# A nanobody against an NlpC/P60 domain-containing protein

The surface covered by this nanobody was a patch of helix and neighboring loops on an NlpC/P60 domain-containing protein. It mixed charged side chains with hydrophobic ones and exposed stretches of backbone.

Target sequence: MPWTDDYIGLPFLADGRSRAGLDCWGLVRLVYFDRLGIDLPSKAGIYRDGSRDTLREIAAAMEAEAAKWRQVDDPRDCDVILMRSGPLHCHVGLWVGRNAMLHIMAGIDSTVEPIASLRRRNTVVGYFRHD

Starting nanobody: QVQLQESGGGLVQPGGSLRLSCAASGLTISTRAMSWYRQAPGKERELVATTGADGIRKQYADSVKGRFTISRDNAKNTVSLQMNSLKPEDTAVYYCNLRASLDGGRKDYWGQGTQVTVSS

This is the structural model for those sequences.
């Protein structure tokens, strides 16, 4: 049974950091705590509203966090995928094998979907490994 | 009910070896990271080693790198710590730890500990 089954169908909540509600970083943080024993920074309080300034701050924070990690060309299970949709929207998820991503975003419960499906709306910025 | 039971501690001379084992019950460990911590008298509990759920990603405290090896046996629901080249500084109570994210928040599970004493 794939481990991702424990993380499918979790509800979205902006700034959410628990199984009762998660945003995209919250899901990454949850899985890292459970599977890797790594306590990633919470970053709670940064997702204030939908303004351009807030979106720029979120994107900058995600890129700054990713810069602390090692960028890899050949992702492995639980590596972070950073994606963008235009200049203001950043999105993260977890690589989970077979070129698929475990992620969550507003309007969907957490799910696994092929990265190819996401590329229609998003650019993959890179794959990042926490050492 | 989740329980962790350590074993394998004891008295050993400097340079010797010990293998600690932790048996988990009430929860399968196959999907979760497992860790060893230690606490010497008068000191804070410190992380020694962590193995990720797949047994591939591992982390060690700098003080034990190259001497200690963490491993897991998911079929037996156990995690082990092989301790080689032991030093008096390694004297401590060693604890097995499991962390889980639950609907009510994060939870840590601890064993009762096993004493390791390194002395001439």
């Amino acid at each position: 049974m794939p481990w991702t089954d424990d993380y499918i169908g979790l509800p979205f909540l902006a700034d959410g950091r628990s199984r009762a509600g998660l945003d995209c970083w919250g899901l990454v943080r949850l899985v890292y705590f459970d599977r890797l024993g790594i306590d990633l920074p919470s970053k709670a309080g940064i997702y204030r509203d939908g303004s351009r300034d807030t979106l720029r701050e979120i994107a900058a924070a995600m890129e700054a966090e990713a810069a602390k990690w090692r960028q890899v060309d050949d992702p492995r299970d639980c590596d972070v995928i950073l994606m963008r949709s235009g200049p203001l929207h950043c999105h993260v998820g977890l690589w989970v094998g077979r070129n698929a991503m475990l992620h969550i975003m507003a309007g969907i419960d957490s799910t696994v979907e092929p990265i190819a499906s996401l590329r229609r709306r998003n650019t993959v910025v890179g794959y990042f490994r926490h050492d | 009910q989740v329980q962790l039971q350590e074993s394998g501690g004891g008295l050993v001379q400097p340079g010797g070896s010990l293998r600690l084992s932790c048996a988990a019950s009430g929860l399968t460990i196959s999907t979760r990271a497992m860790s060893w911590y230690r606490q010497a008298p008068g000191k804070e509990r410190e992380l020694v080693a962590t193995t990720g759920a797949d047994g591939i990603r591992k982390q060690y405290a700098d003080s034990v790198k190259g001497r200690f090896t963490i491993s897991r046996d998911n079929a037996k629901n156990t995690v082990s710590l092989q301790m080689n080249s032991l030093k008096p500084e390694d004297t401590a109570v060693y604890y097995c730890n499991l962390r889980a994210s639950l609907d009510g928040g994060r939870k840590d599970y601890w064993g009762q500990g096993t004493q390791v004493t390194v002395s001439s």

All structures and outcomes here were computed rather than measured, with each effect judged by comparing predicted interfaces. Numbering runs sequentially along each chain, without an antibody numbering scheme.

At the start, the binder's CDR1 and CDR2 loops lay against target residues D34, R35 and L36, while CDR3 reached R19, L30, F33 and D39. Each candidate was built on the best design so far, called the working design, and compared with it. Changes always refer to the binder and came in groups, so their individual effects were not isolated.

## A53S + R57Y + S101N

A53S + R57Y + S101N was predicted to destabilize the complex. In CDR2, A53 had rested against target R35 and shared a backbone hydrogen bond with it, while R57 touched L36 and bonded to the H130 backbone. In CDR3, S101 had hydrogen-bonded to target D34. Larger side chains may have crowded these sites, but the candidate had no reliable placement to inspect. It was dropped.

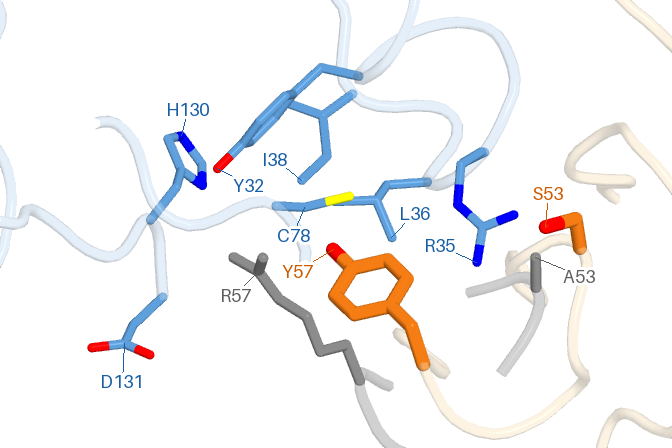
R57Y and A53S near target R35, L36 and H130, with old side chains in gray, new ones in orange and target residues in blue. In every panel, a dashed line is a polar contact in that particular model; a bond that most other predictions lack is treated as absent in the text.

## R32M + D103R

The pair R32M + D103R was computed to be unfavorable. R32 in CDR1 had formed a salt bridge with target D34, and D103 in CDR3 another with target R19. Neutral methionine and positive arginine could replace neither and only grazed those partners. A new backbone hydrogen bond from binder S101 to R19 apparently did not compensate, and the starting design stayed.

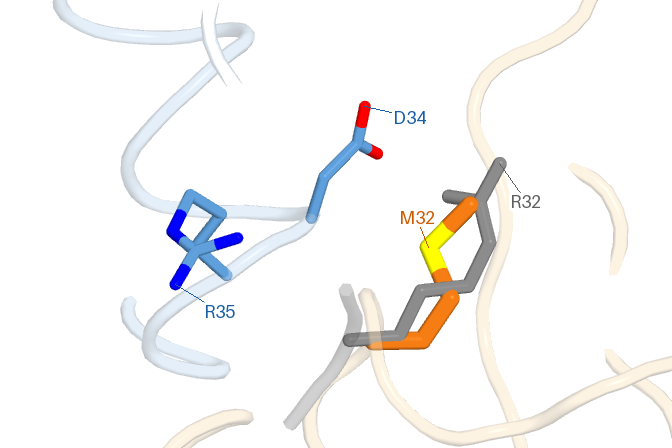
R32M beside target D34 and R35.

## T31I + R32S + S101G

The prediction for T31I + R32S + S101G was a less stable complex. In CDR1, I31 kept the backbone bond to target R35 and added contact with W3, but S32 lost the salt bridge to D34. G101 gave up serine's bonds to D34 and its contact with L30.

The nanobody also shifted. Binder L102 met target L30 and F33 and binder Q59 bonded to the G37 backbone, while D103 lost R19 and R106 left F33. Losing the hold on D34 may have allowed this movement. The changes were discarded.

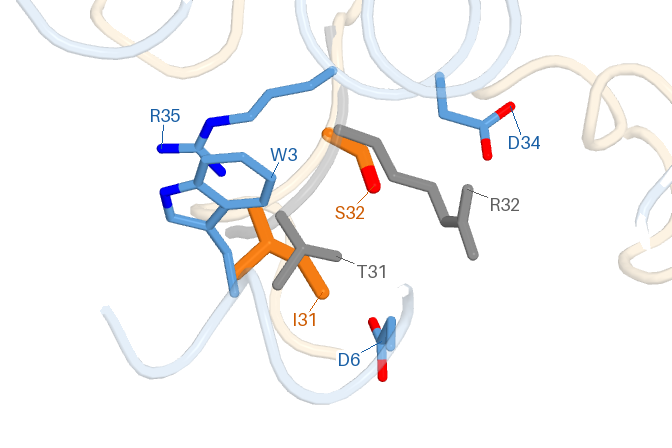
T31I and R32S with target W3, D6, D34 and R35.

## L102R + G104D + R106L

Three CDR3 changes, L102R + G104D + R106L, were predicted to stabilize the complex. R106 had touched target F33 and paired with D39, but its charge sat close to target R29. Leucine traded that salt bridge for packing against R29, L30 and F33, plausibly a better match for a largely nonpolar spot.

L102 had only brushed target R19, whereas R102 bonded to it backbone to backbone. D104 lightly touched S18, where glycine had no steady contact. Binder R99 gained a hydrogen bond to the G37 backbone and S101 one to R19, although the T31 bond to R35 and the D103 salt bridge disappeared. This became the working design.

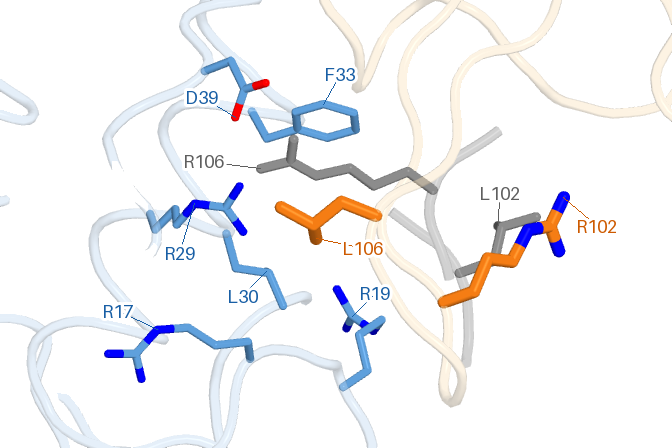
R106L and L102R among target R19, R29, L30, F33 and D39.

## G52A + R57E + A100Y

G52A + R57E + A100Y was computed to be favorable. In CDR2, the added methyl group of A52 settled against target L36, which glycine had scarcely reached. E57 exchanged arginine's contacts with L36 and H130 for a salt bridge with target R76. In CDR3, Y100 remained as peripheral to F33 and D34 as alanine had been, and binder R32 added packing against D34. The small hydrophobic fit and the charge pair were both possible contributors. All three changes were carried forward.

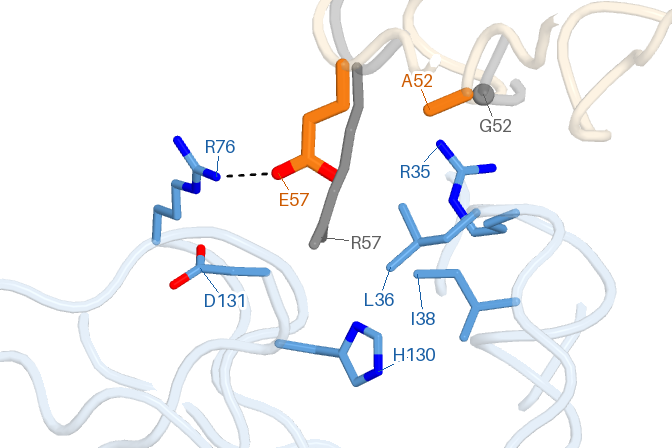
R57E and G52A near target L36, R76 and H130.

## R32Q + R99I + D103S

With R32Q + R99I + D103S, the complex was predicted to be greatly destabilized, and no dependable binding arrangement emerged. R32 had paired with target D34, while D103 had touched A20 and bonded through its backbone to S18. R99 in CDR3 had lain against target F33 and hydrogen-bonded to the G37 backbone, a job isoleucine's shorter, nonpolar side chain could hardly do. The working design was retained.

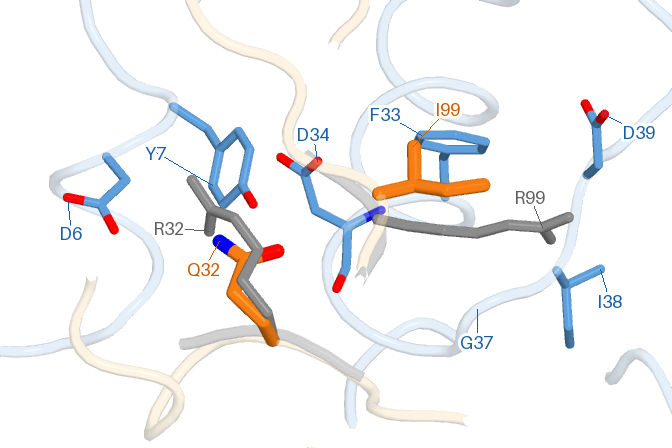
R99I and R32Q, overlaid on the earlier design's pose, near target F33, D34 and G37.

## Q59V + D103L + L106K

Q59V + D103L + L106K was computed to be strongly unfavorable and was rejected. Q59 in CDR2 had only skimmed target I38, whereas D103 had lain along S18 and A20, and L106 against R29, L30 and F33. Lysine may have brought unwelcome positive charge back near R29, though the candidate's position was too uncertain to confirm this.

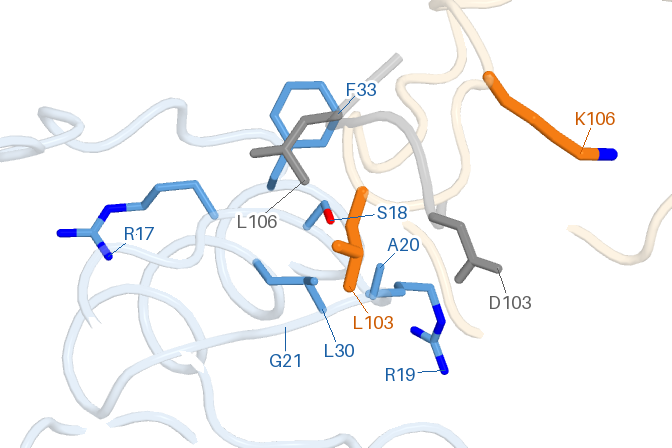
D103L and L106K, superimposed on the earlier design's pose, near target S18, A20, L30 and F33.

## Y100Q + R102G + L106R

A large destabilization was predicted for Y100Q + R102G + L106R. Q100 stayed marginal, like tyrosine, and G102 preserved the backbone bond to target R19. R106 recovered the D39 salt bridge, but lost L30 and again placed its charge near R29. Binder S101 also lost packing and a hydrogen bond with R19, and R99 lost its packing on G37. The salt bridge seemed a poor exchange for these contacts, and nothing was kept.

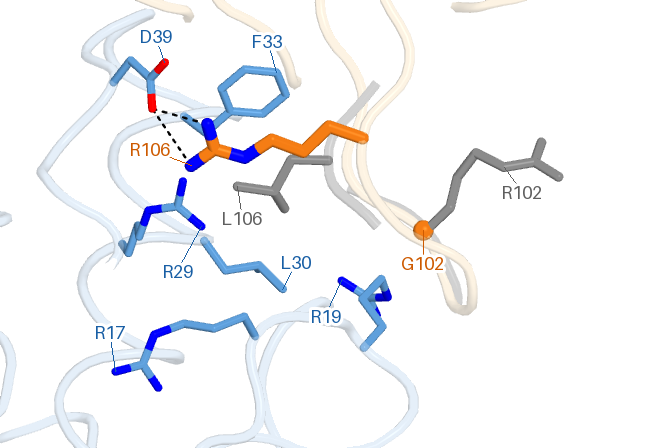
L106R and R102G with target R19, R29, L30, F33 and D39.

## Y100W + S101A + L106F

Y100W + S101A + L106F came out as strongly unfavorable in the calculation. W100 remained at the fringe, and F106 touched the same target residues as leucine. A101 kept the L30 contact and the backbone bond to D34, but without a hydroxyl it lost the side-chain bonds to R19 and D34. Binder D103 also left A20. The missing hydroxyl offered the clearest explanation, although the bulkier rings could have contributed. The candidate was set aside.

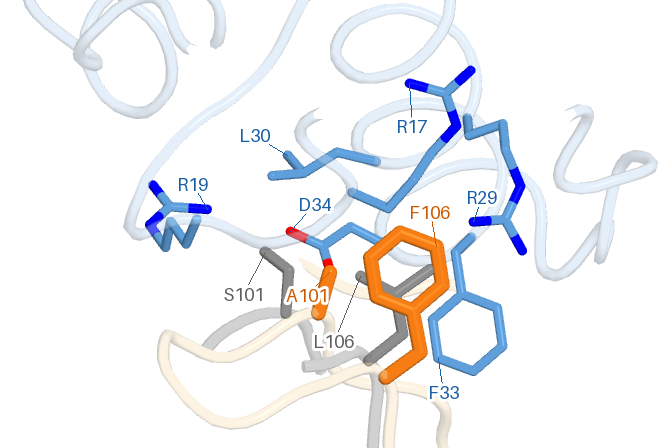
L106F and S101A near target R19, L30, F33 and D34.

## S30G + E57D

S30G + E57D left the predicted stability essentially unchanged. Position 30 in CDR1 had no steady target contact as either serine or glycine. Aspartate, one carbon shorter than glutamate, no longer reached target R76, which suggested that this salt bridge was dispensable. The working design kept S30 and E57.

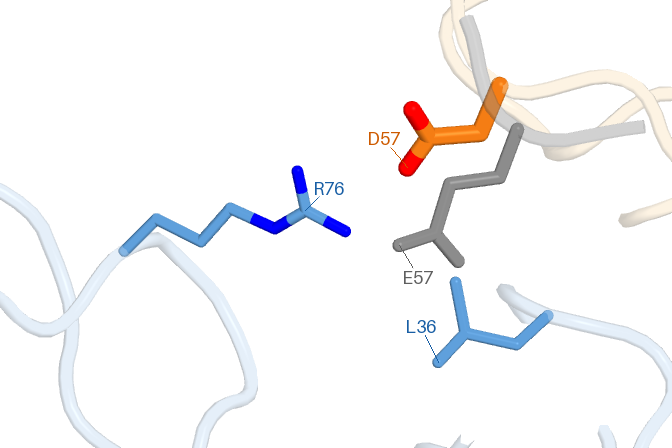
E57D with target L36 and R76.

## T31S + G105K + L106R

The changes T31S + G105K + L106R were predicted to destabilize the complex severely. T31 had only light contact with target D6, D34 and R35, and G105 in CDR3 with S18. Replacing L106 removed a well-packed side chain, and the candidate added positive charge near an arginine-rich surface. No trustworthy pose was available to test that explanation, and the changes were dropped.

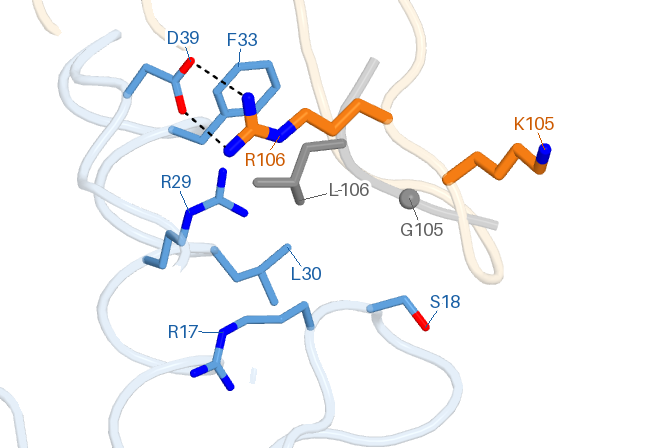
L106R and G105K near target S18, R29, L30 and F33.

## S30F + R32N

In CDR1, S30F + R32N was computed to be favorable. F30, like serine, made no steady contact with the target. N32 gave up arginine's salt bridge and packing with target D34, barely reaching it. These contacts did not explain the gain, but they indicated that the salt bridge was not required. Both changes entered the working design.

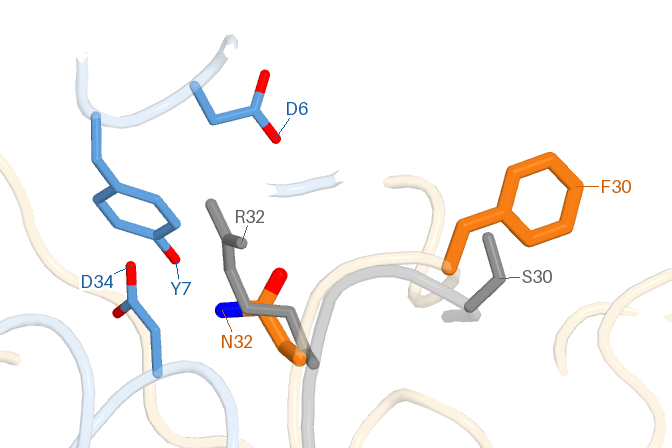
R32N and S30F with target D6, Y7 and D34.

## A33N + Y100D + L106Y

A33N + Y100D + L106Y was predicted to be highly destabilizing and could not be placed with confidence. A33 in CDR1 had fitted against target L36 while bonding backbone to backbone with D34, so asparagine may have been too large and polar. D100 introduced an acid where tyrosine had brushed target F33 and D34, and Y106 put a larger, hydroxyl-bearing ring in leucine's place. None was adopted.

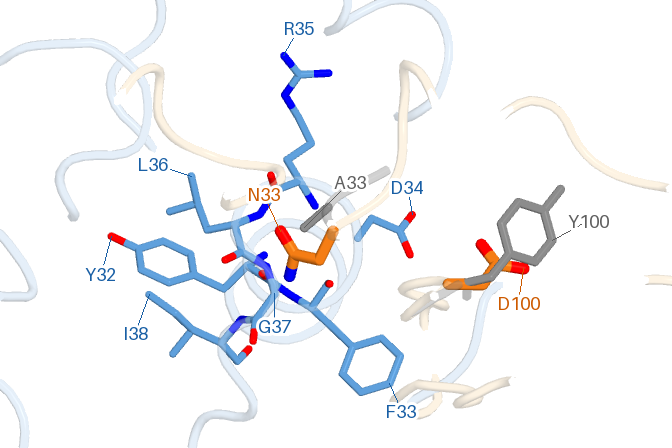
A33N and Y100D, laid over the earlier design's pose, near target F33, D34 and L36.

## N32R + E57R + R102G

N32R + E57R + R102G was computed to be very unfavorable. R32 restored the salt bridge to target D34, but now sat near the positive R19. R57 exchanged the R76 salt bridge for its former contacts with L36 and H130. G102 kept the backbone bond to R19, although binder S101 no longer packed there. Charge repulsion and a more flexible CDR3 were possible causes. The working design stood.

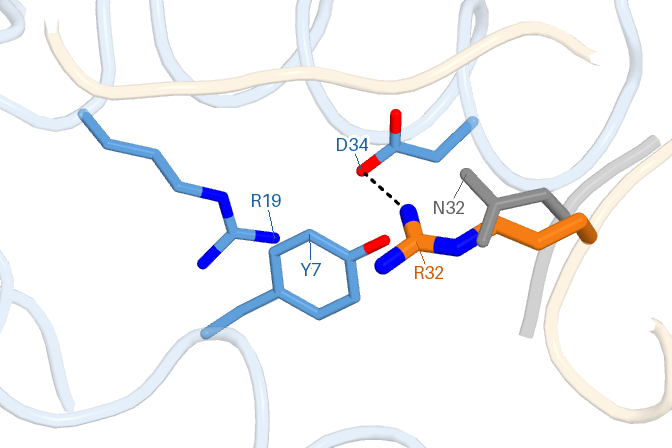
N32R beside target Y7, R19 and D34.

## R99S + Y100G + L106I

For R99S + Y100G + L106I, the prediction was a far less stable complex with no well-defined pose. Serine was probably too short to replace R99 against target F33 and G37. Glycine may have loosened CDR3 at position 100, which had little direct contact, and isoleucine branches differently from the leucine that had fitted against R29, L30 and F33. The candidate was discarded.

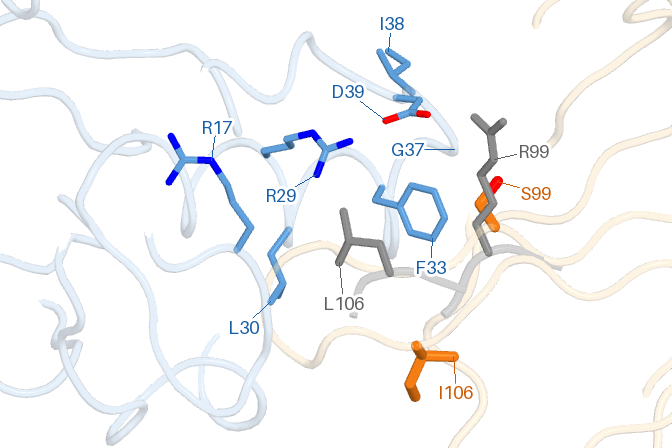
R99S and L106I, placed on the earlier design's pose, near target R29, L30, F33 and G37.

## E57Y + D103G + L106R

E57Y + D103G + L106R was computed to be strongly unfavorable. Y57 touched target I38 instead of pairing with R76, and G103 kept the backbone bond to S18 but lost A20. R106 again reached D39 while losing L30 and approaching the like charge of R29. Binder S101 and R102 both lost hydrogen bonds to R19, suggesting that CDR3 had loosened its hold on that target loop. These changes were not kept.

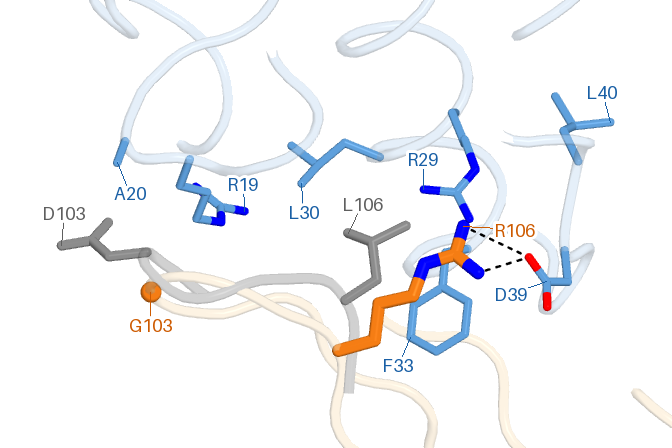
L106R and D103G among target R19, A20, R29, F33 and D39.

## What this target wants from a binder

The best design combined S30F + R32N + G52A + R57E + A100Y + L102R + G104D + R106L. It had a confidently modelled interface and was predicted to form a much more stable complex than the starting nanobody.

Final nanobody: QVQLQESGGGLVQPGGSLRLSCAASGLTIFTNAMSWYRQAPGKERELVATTAADGIEKQYADSVKGRFTISRDNAKNTVSLQMNSLKPEDTAVYYCNLRYSRDDGLKDYWGQGTQVTVSS

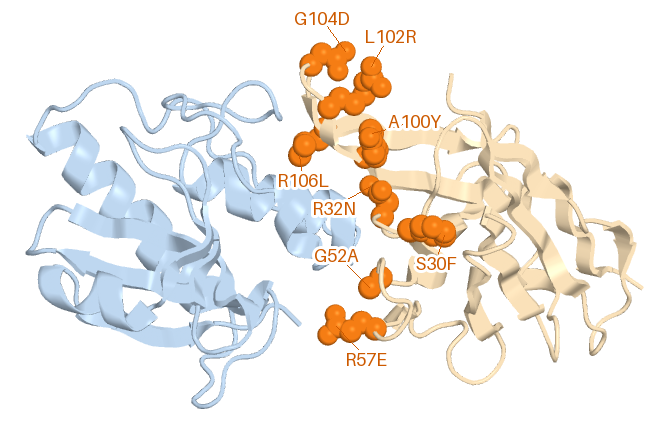
The whole final complex, with the target in pale blue, the binder in pale orange and side chains that differ from the start as orange spheres.

The predictions favored small side chains along target D34 to L36. Binder A33 and A52 fitted against L36, and A33 and A53 made backbone hydrogen bonds to D34 and R35.

In CDR3, they favored leucine at 106 against target R29, L30 and F33, a long hydrogen-bond donor at 99 reaching F33 and G37, and a small hydroxyl-bearing residue at 101 linking R19 and D34. Binder R102 and D103 held the target's S18 to A20 loop largely through backbone bonds. Every candidate that replaced L106, R99, S101 or D103 was computed to be unfavorable, though always with other changes present.

Salt bridges were a weaker guide. Binder E57 suited target R76, yet losing that pair made little predicted difference, and the best design did without all the starting salt bridges. The predictions argued against positive charge at binder position 106, against stripping the polar groups from 99 and 101, and against enlarging the alanines at 33 and 53.